An aspartate in a loop of the bacterial tRNA (cytidine(34)-2'-O)-methyltransferase marked the site examined here, a largely polar surface of loops, helices and strands. This enzyme was the target for a 68-residue helical minibinder.

Target sequence: MPAPCPLHIILYQPEIPPNTGNIVRLCRVTGATLHLIHPLGFSWDDKQLKRAGLDYWREVAIHHHDDWQEFHRAFNGRVLAATTKTERSLFEVRFQPGDGLLFGPESRGLPPEQIEGADSAFRIPMVDDVRSLNLSSAAAVGLYTAWHQLGGV

Starting binder sequence: QKLSPGDPEFRRRYAARGQAPNREARAEVRRLREENGGTFSPEQREELRAIKRRNEAEVDRIYDELAQ

In silico complex, binder last:
């Protein structure tokens, strides 16, 4: 069995409970740490958590942050923003243990301020003229690419 | 010393050597933010981009040195 993934997933103002639920499950199976930067587009309560399939969230390291400034002050790793606003491919990134992969709200992606506030940025390559990858798919692709590069799996 | 990127020793050395440059770059960004009361001026945004490019280049350099 591999050691827990030494990486972080950071969701900036996520909006859709099932996407966050899938990412909590991703963190559960990998051992990665999850950060949620508020406000969320949904309530973090027992009913919403059950509907999102989050009965096991207590087994995941989840940190809630009131806003970007609080997160950035508290987080000691490198922050890498997932965005279409850069030419650097996910597969060109040299990952480090403790890196955090930052993803934006489903409806609009990361705002310019959060991209500028990150330490680096990467793009997940896609074919032309398509909608962006689903948030939970992007998180999984990014996390496993980084984890594999670090020799965890 | 030349190591394969798949070698556990490469991974250990690469991880260890990358932490300080990343921490230093974040400290520079924090200083710029504090100088302007919590935001970035247009001039500081160009400096911010330069800090990020230098950090990315340093991390890549460390990787390439170990893989050679």
């Amino acid at each position: 069995m591999p050691a827990p993934c030494p990486l972080h997933i950071i969701l900036y103002q996520p909006e859709i409970p099932p996407n966050t639920g899938n990412i909590v499950r991703l963190c559960r199976v990998t051992g990665a740490t999850l950060h949620l930067i508020h406000p969320l587009g949904f309530s973090w309560d027992d009913k919403q958590l059950k509907r999102a399939g989050l009965d096991y969230w207590r087994e995941v390291a989840i940190h809630h942050h009131d806003d970007w400034q609080e997160f950035h002050r508290a987080f000691n790793g490198r922050v890498l923003a997932a965005t279409t606003k850069t030419e650097r491919s996910l597969f060109e990134v040299r990952f480090q243990p403790g890196d955090g992969l930052l993803f934006g709200p489903e409806s609009r992606g990361l705002p310019p301020e959060q991209i500028e506030g990150a330490d680096s940025a990467f793009r997940i390559p896609m074919v032309d003229d398509v909608r962006s990858l689903n948030l939970s798919s992007a998180a999984a692709v990014g996390l496993y690419t980084a984890w594999h590069q670090l020799g965890g799996v | 010393q030349k190591l394969s990127p798949g070698d556990p020793e490469f991974r250990r050395r690469y991880a260890a050597r990358g932490q300080a440059p990343n921490r230093e770059a974040r400290a520079e960004v924090r200083r710029l933010r504090e100088e302007n009361g919590g935001t970035f001026s247009p001039e500081q945004r160009e400096e911010l981009r330069a800090i990020k490019r230098r950090n990315e280049a340093e991390v890549d350099r460390i990787y390439d040195e170990l893989a050679q």

Structures and outcomes alike were computed, so each verdict rested on a predicted interface and not on an assay. Every step altered the best design so far, termed the incumbent, and was judged against it. Substituted residues always belonged to the binder. The starting design could not be placed reliably on the target.

## Step 1: Positions 11 and 26

The first helix received aspartate in place of Arg11 and histidine in place of Arg26, neither of which had assignable contacts. The pair pushed predicted binding downward. The variant also lacked a reliable placement, and the effects of removing the two positive charges could not be separated.

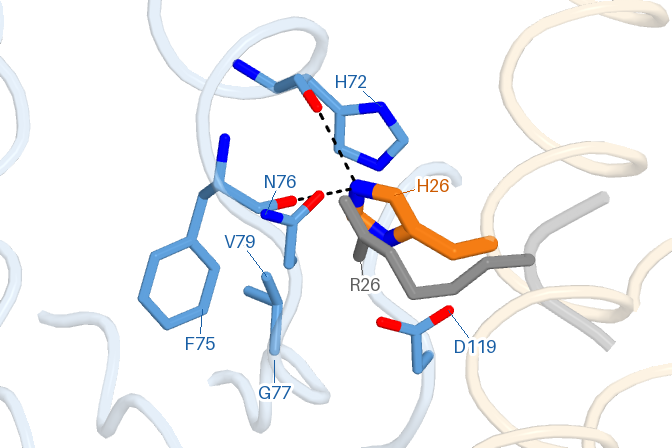
Histidine (orange) in place of Arg26 (gray), with target residues in blue, including His72, Gly77 and Asp119. The close-ups each come from a single predicted structure, whose polar contacts are dashed; the description keeps to bonds found in a majority of the models.

## Step 2: Position 48

Phenylalanine was tried in place of Leu48, a second-helix residue with no established partner. The predicted binding outlook was neutral, and leucine stayed. The complex remained ill defined, with no sign that a larger, aromatic hydrophobic group offered anything here.

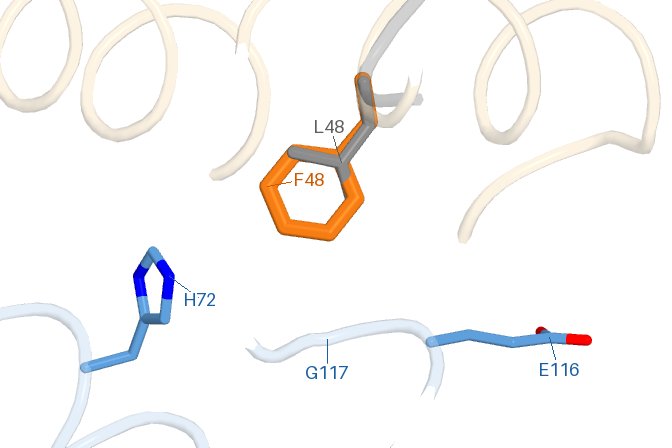
Phenylalanine in place of Leu48, with target His72, Glu116 and Gly117 and the old binder overlaid on the new pose.

## Step 3: Position 18

Alanine went in place of Gly18, in the first helix, where contacts were likewise unknown. The computed verdict was an equivalent binder, and glycine was retained. Alanine generally stabilizes a helix relative to glycine, but the added methyl group did not settle the binder on the target.

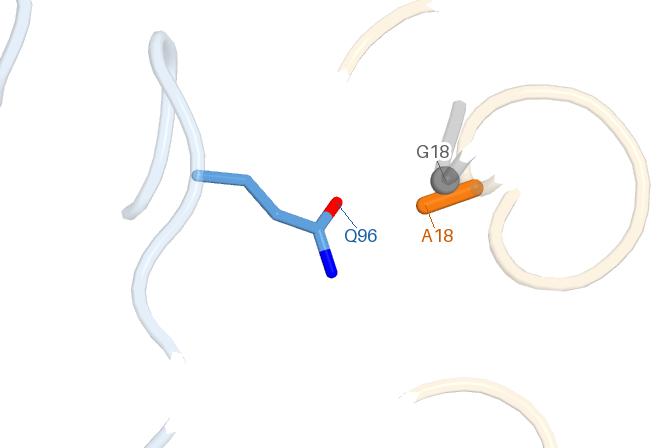
Alanine in place of Gly18, with target Gln96.

## Step 4: Position 52

The second helix received asparagine in place of Lys52, whose partners were unresolved. In the prediction, this seemed to hurt binding. Loss of length or positive charge may have been responsible, although no dependable structure was available to show it.

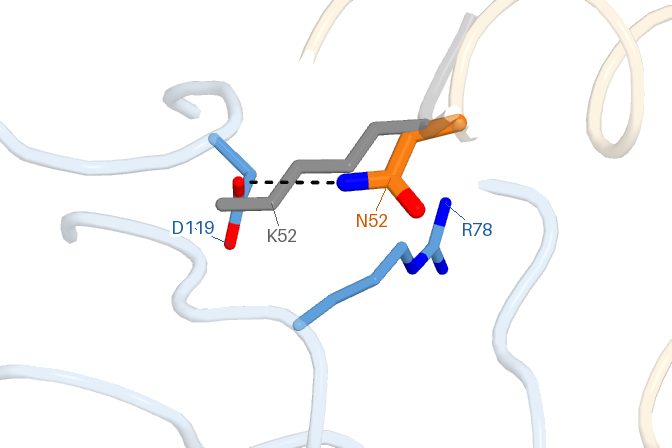
Asparagine in place of Lys52, with target Arg78 and Asp119 and the old binder overlaid on the new pose.

## Step 5: Position 26

Leucine was put in place of Arg26, still without defined contacts. In terms of predicted binding, this was a step backward from the incumbent. Placement remained uncertain, but the single substitution suggested that arginine supplied something a shorter, nonpolar side chain could not.

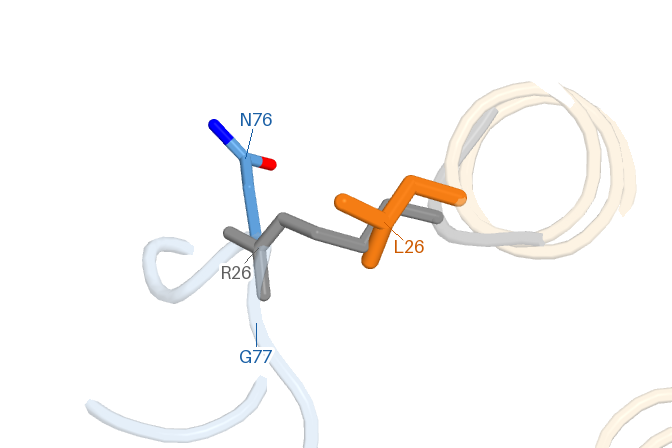
Leucine in place of Arg26, with target Asn76 and Gly77 and the old binder overlaid on the new pose.

## Step 6: Positions 26 and 48

Phenylalanine was introduced in place of both Arg26 and Leu48, neither with known partners. Together, the substitutions lowered predicted binding, and no trustworthy complex emerged. Because Phe48 alone had been neutral, the change at position 26 was the likelier cause.

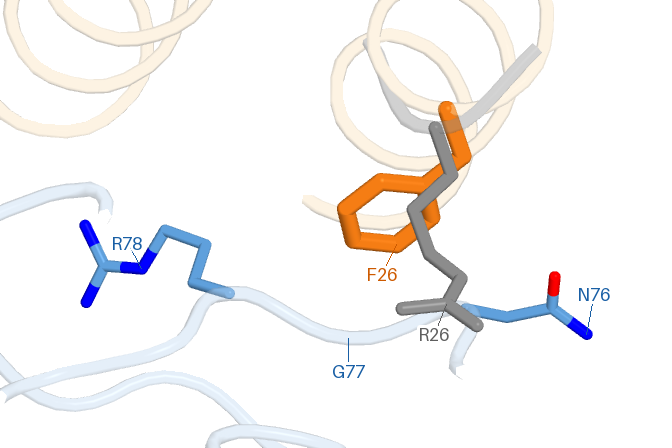
Phenylalanine in place of Arg26, with target Asn76, Gly77 and Arg78 and the old binder overlaid on the new pose.

## Step 7: Position 48

Asparagine was tried in place of Leu48, whose contacts remained undefined. The predicted binding outlook was positive, and the variant became the incumbent. The binder now adopted a well-defined position, with both helices against the target. Asn48 itself only grazed target Glu116. A small polar amide may have suited that acidic neighbor better than leucine or phenylalanine, but so light a contact did not fully explain the gain.

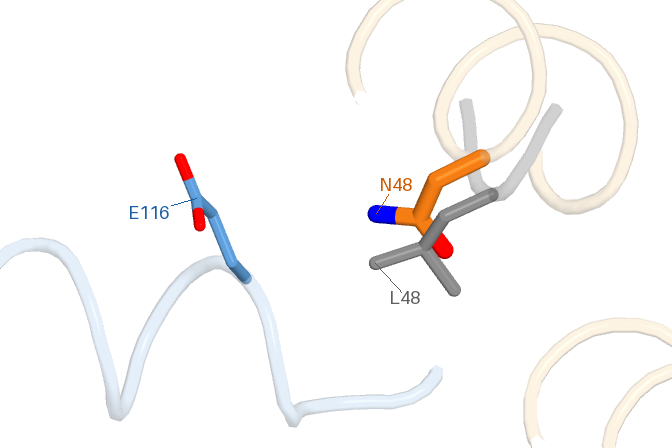
Asparagine in place of Leu48, with target Glu116.

## Step 8: Position 26

Asparagine went in place of Arg26. In the incumbent, this arginine packed against target Asp119 and formed a salt bridge with it, while hydrogen bonding to target His72 and the backbone of Phe75 and Gly77. The computed verdict was a severely impaired binder. The defined placement vanished, probably because a short, neutral amide could neither span these partners nor complement the aspartate's charge.

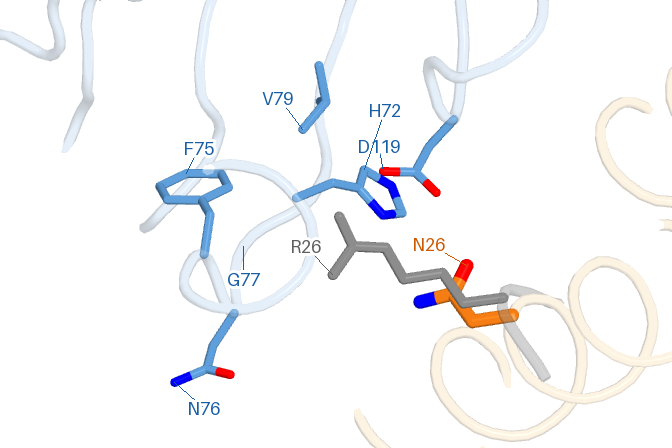
Asparagine in place of Arg26, overlaid on the earlier pose, with target His72, Phe75, Gly77 and Asp119.

## Step 9: Position 33

The first helix received asparagine in place of Arg33, which only brushed target Glu116 and Gly117. This seemed to hurt predicted binding, and the variant could not be positioned reliably. The marginal contacts did not account for the loss, although longer-range attraction between arginine and the glutamate might have contributed.

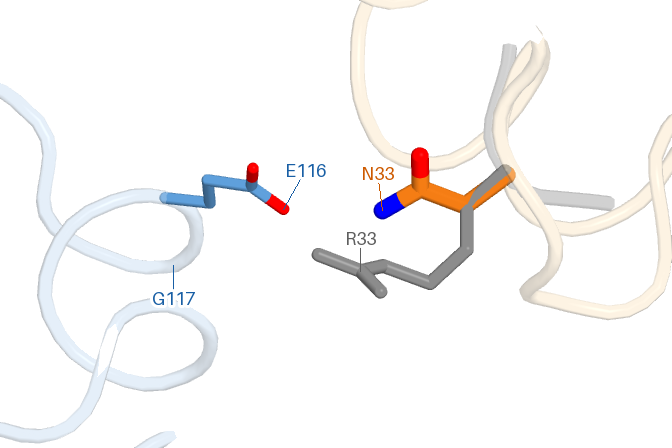
Asparagine in place of Arg33, overlaid on the earlier pose, with target Glu116 and Gly117.

## Step 10: Positions 52 and 60

Arginine in place of Lys52 was combined with asparagine in place of Asp60. Lys52 had hydrogen bonded to the target backbone at Glu116 and Ala118 and rested against Asp119. Asp60 had formed a salt bridge with target Arg88 and touched Arg94. In terms of predicted binding, the pair fell far behind the incumbent, and the complex became uncertain. The broad guanidinium may have fitted the backbone site poorly, or neutralizing Asp60 may have cost an important charge pair.

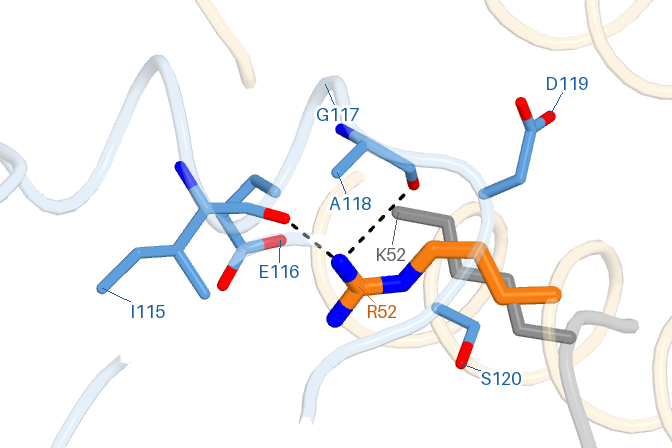
Arginine in place of Lys52, with target Ile115 through Ser120.

## Step 11: Position 52

Leucine alone was put in place of Lys52, the hydrogen bond donor to the target backbone at Glu116 and Ala118. The substitution drove predicted binding sharply downward and left no reliable placement. Leucine has no side-chain donor, and asparagine, which has one but is short, had also fared worse. The site therefore appeared to favor a charged amine on a long tether.

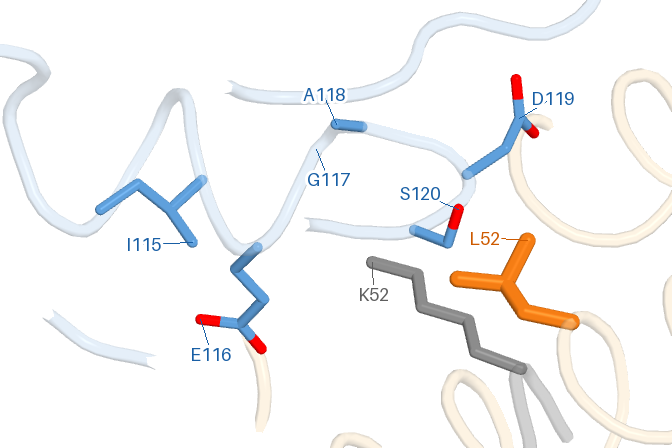
Leucine in place of Lys52, with target residues including Glu116, Ala118 and Asp119.

## Step 12: Positions 45 and 63

The second helix received histidine in place of Arg45, which lay against target Glu116, and tryptophan in place of Tyr63, which lay against target Arg94. The predicted binding outlook was neutral, and neither was kept.

His45 packed against and hydrogen bonded to target Glu116, while Trp63 covered target Arg94 and Gln149. Target Gln96 gained a hydrogen bond with the backbone of binder Tyr14 but lost one with binder Asn22, and binder Glu56 no longer packed against target Ser120. Gains and losses may have cancelled.

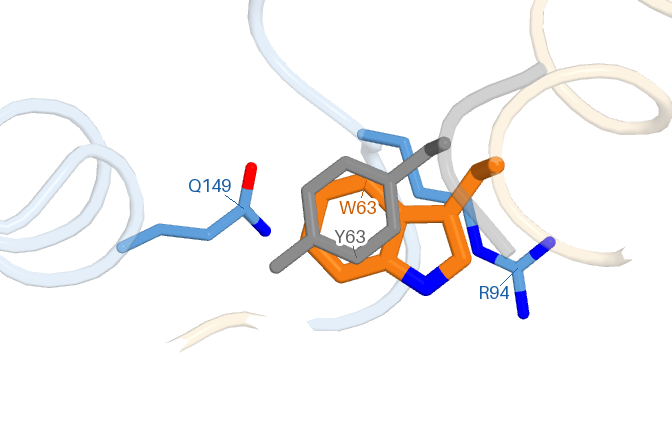
Tryptophan in place of Tyr63, with target Arg94 and Gln149.

## Step 13: Positions 15 and 60

Leucine went in place of Ala15, which skimmed target Pro97, and tryptophan in place of Asp60, the partner of target Arg88 and Arg94. The computed verdict was a much poorer binder, with no settled position. Either larger side chain could have crowded the interface. Removal of the Asp60 charge was shared with step 10, making it a plausible but unisolated cause.

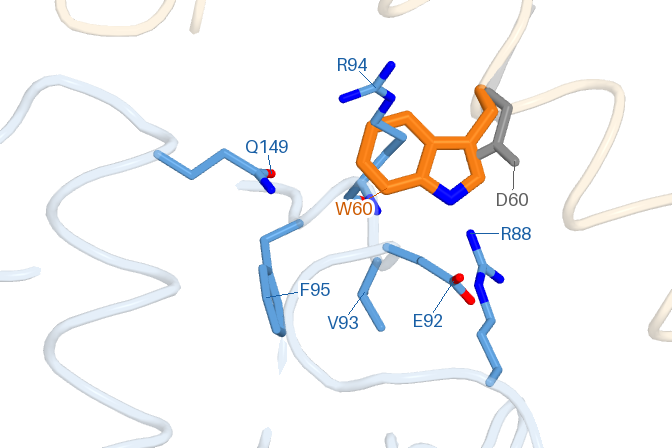
Tryptophan in place of Asp60, overlaid on the earlier pose, with target Arg88, Glu92 and Arg94.

## Step 14: Position 14

Arginine was tried in place of Tyr14, which hydrogen bonded to the target backbone at Arg94 and Phe95 and packed against Phe95 and Gln96. This seemed to hurt predicted binding greatly, and the placement was lost. A flexible cation probably could not reproduce the fit of a flat ring tipped with a hydroxyl, and nearby target arginines may have repelled it.

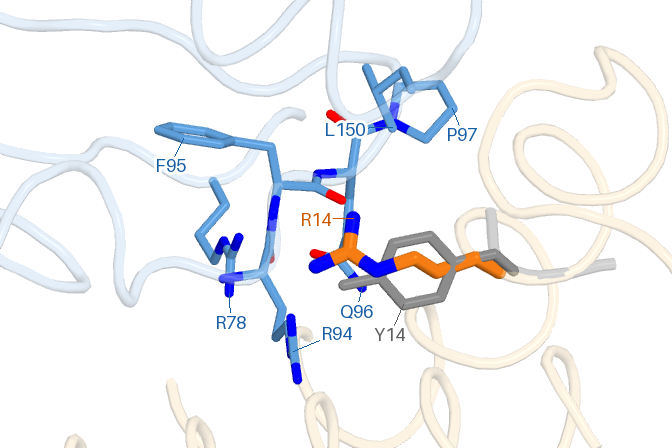
Arginine in place of Tyr14, overlaid on the earlier pose, with target Arg78, Arg94, Phe95 and Gln96.

## Step 15: Positions 11 and 63

Glutamine in place of Arg11 accompanied tryptophan in place of Tyr63. Arg11 had lightly touched target Leu150 and Gly151, and Tyr63 had rested on target Arg94. In terms of predicted binding, this was neither a gain nor a loss, and the incumbent stood. Gln11 hydrogen bonded to the backbone of target Gln149 and packed against Leu150, while Trp63 again met target Arg94 and Gln149. These extra contacts apparently added little.

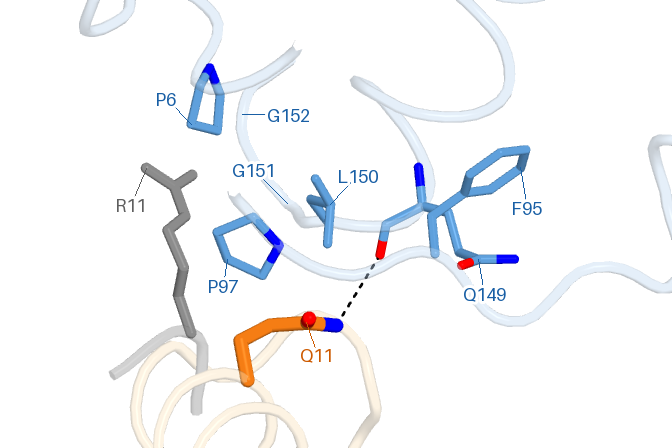
Glutamine in place of Arg11, with target residues including Gln149, Leu150 and Gly151.

## Step 16: Position 22

The first helix received tryptophan in place of Asn22, which packed against target Arg78 and hydrogen bonded to Gln96. The substitution pushed predicted binding strongly upward and was carried forward with Asn48.

Trp22 kept both interactions and extended its packing to target Gly77. Binder Arg23 gained a hydrogen bond to the backbone of target Asn76, whereas binder Arg26 lost its bond to the target Phe75 backbone and binder Glu56 its salt bridge with target Arg88. The indole likely suited this site because it retained a hydrogen bond donor while laying a broad ring over the glycine and arginine.

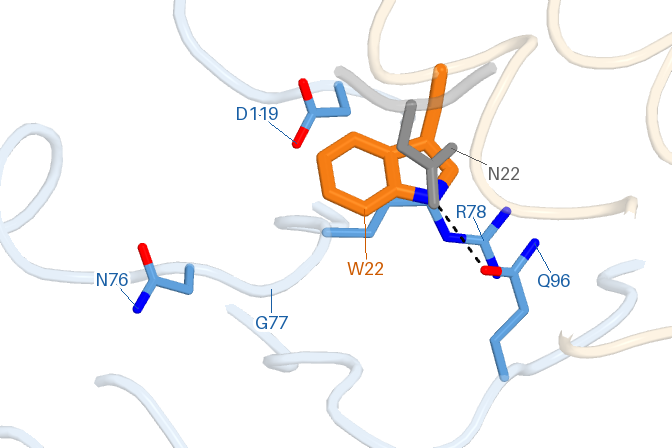
Tryptophan in place of Asn22, with target residues including Gly77, Arg78 and Gln96.

## Step 17: Position 26

Lysine was put in place of Arg26, which now packed against target His72, hydrogen bonded to the Gly77 backbone and paired with Asp119. The predicted binding outlook was strongly negative. Lys26 preserved the backbone bond and salt bridge but lost the His72 packing, and binder Arg23 lost its bond to target Asn76. Positive charge alone thus appeared insufficient. A need for arginine's reach and planar guanidinium would fit every replacement tried here.

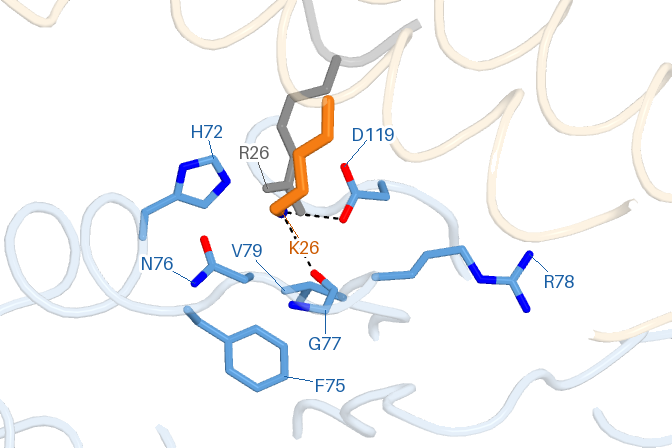
Lysine in place of Arg26, with target residues including His72, Asn76, Gly77 and Asp119.

## Step 18: Positions 21 and 59

Alanine went in place of Pro21, which had no persistent target contact, and methionine in place of Val59, which only just reached target Arg78, Arg94 and Gln96. The computed verdict was an improved binder, and both substitutions entered the incumbent.

Met59 packed against target Arg78 and Gln96, while Ala21 made no lasting contact. Target Gln96 exchanged a hydrogen bond with the binder backbone at Gly18 for one at Tyr14, and binder Arg11 lost its bond to the target Leu150 backbone. Methionine may have filled space that valine left open, and removing proline may have steadied the first helix. Neither substitution was tested alone.

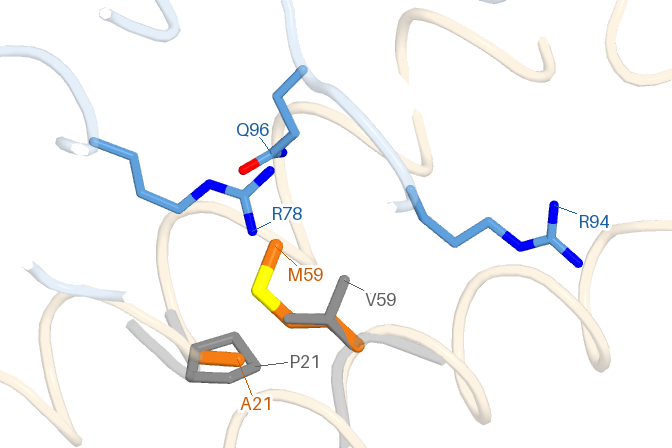
Methionine in place of Val59 and alanine in place of Pro21, with target Arg78, Arg94 and Gln96.

## Step 19: Position 22

Asparagine was returned in place of Trp22, which lay against target Gly77, Arg78 and Asp119 and hydrogen bonded to Gln96. The reversion seemed to hurt predicted binding severely, so tryptophan stayed.

Asn22 retained only the packing against target Arg78, and binder Met59 lost its packing against target Arg78 and Gln96. New contacts from binder Arg11 to target Leu150 and from binder Ala15 to target Pro97 did not compensate. The indole therefore appeared to support the neighboring methionine as well as making its own contacts.

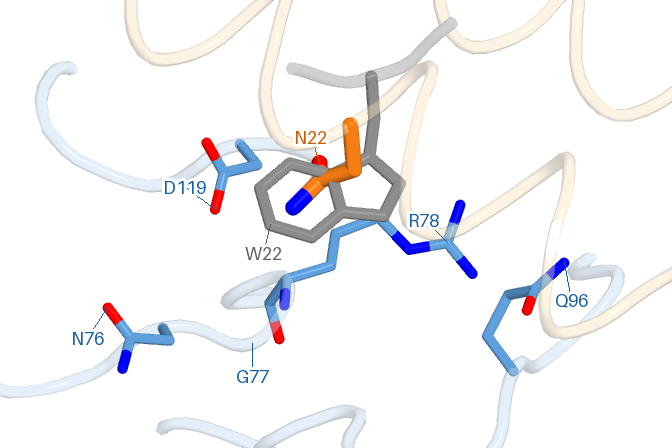
Asparagine in place of Trp22, with target residues including Gly77, Arg78, Gln96 and Asp119.

## The resulting design and the target's preferences

The best design was the incumbent from step 18, carrying Ala21, Trp22, Asn48 and Met59. It had a confidently modelled interface and was predicted to bind far better than the starting design.

Final binder sequence: QKLSPGDPEFRRRYAARGQAAWREARAEVRRLREENGGTFSPEQREENRAIKRRNEAEMDRIYDELAQ

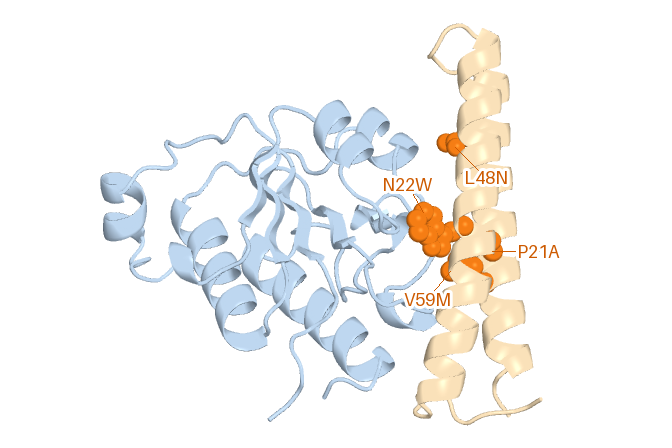
The final complex, with the target in pale blue, the binder in pale orange and side chains that differ from the start as orange spheres.

On the binder's first helix, the predictions favored two aromatic residues able to hydrogen bond: tyrosine at 14, against target Arg94 and Gln96, and tryptophan at 22, across target Gly77, Arg78 and Asp119 with a bond to Gln96. They also favored specific cations around target Asp119. These were arginine at 26, for its salt bridge and bond to the target Gly77 backbone, and lysine at 52, on the second helix, for the target backbone at Glu116 and Ala118.

Asparagine was preferred to leucine or phenylalanine at binder position 48, and arginine to asparagine at 33, although contacts explained neither well. Support for aspartate at 60, opposite target Arg88, and for methionine at 59 with alanine at 21 came only from paired substitutions. Positions 11, 45 and 63 tolerated the changes tried, without benefit. The predictions argued against shortening or neutralizing the cations at 26 and 52, treating lysine and arginine as interchangeable, placing arginine at 14, or giving up the indole at 22 for a small amide.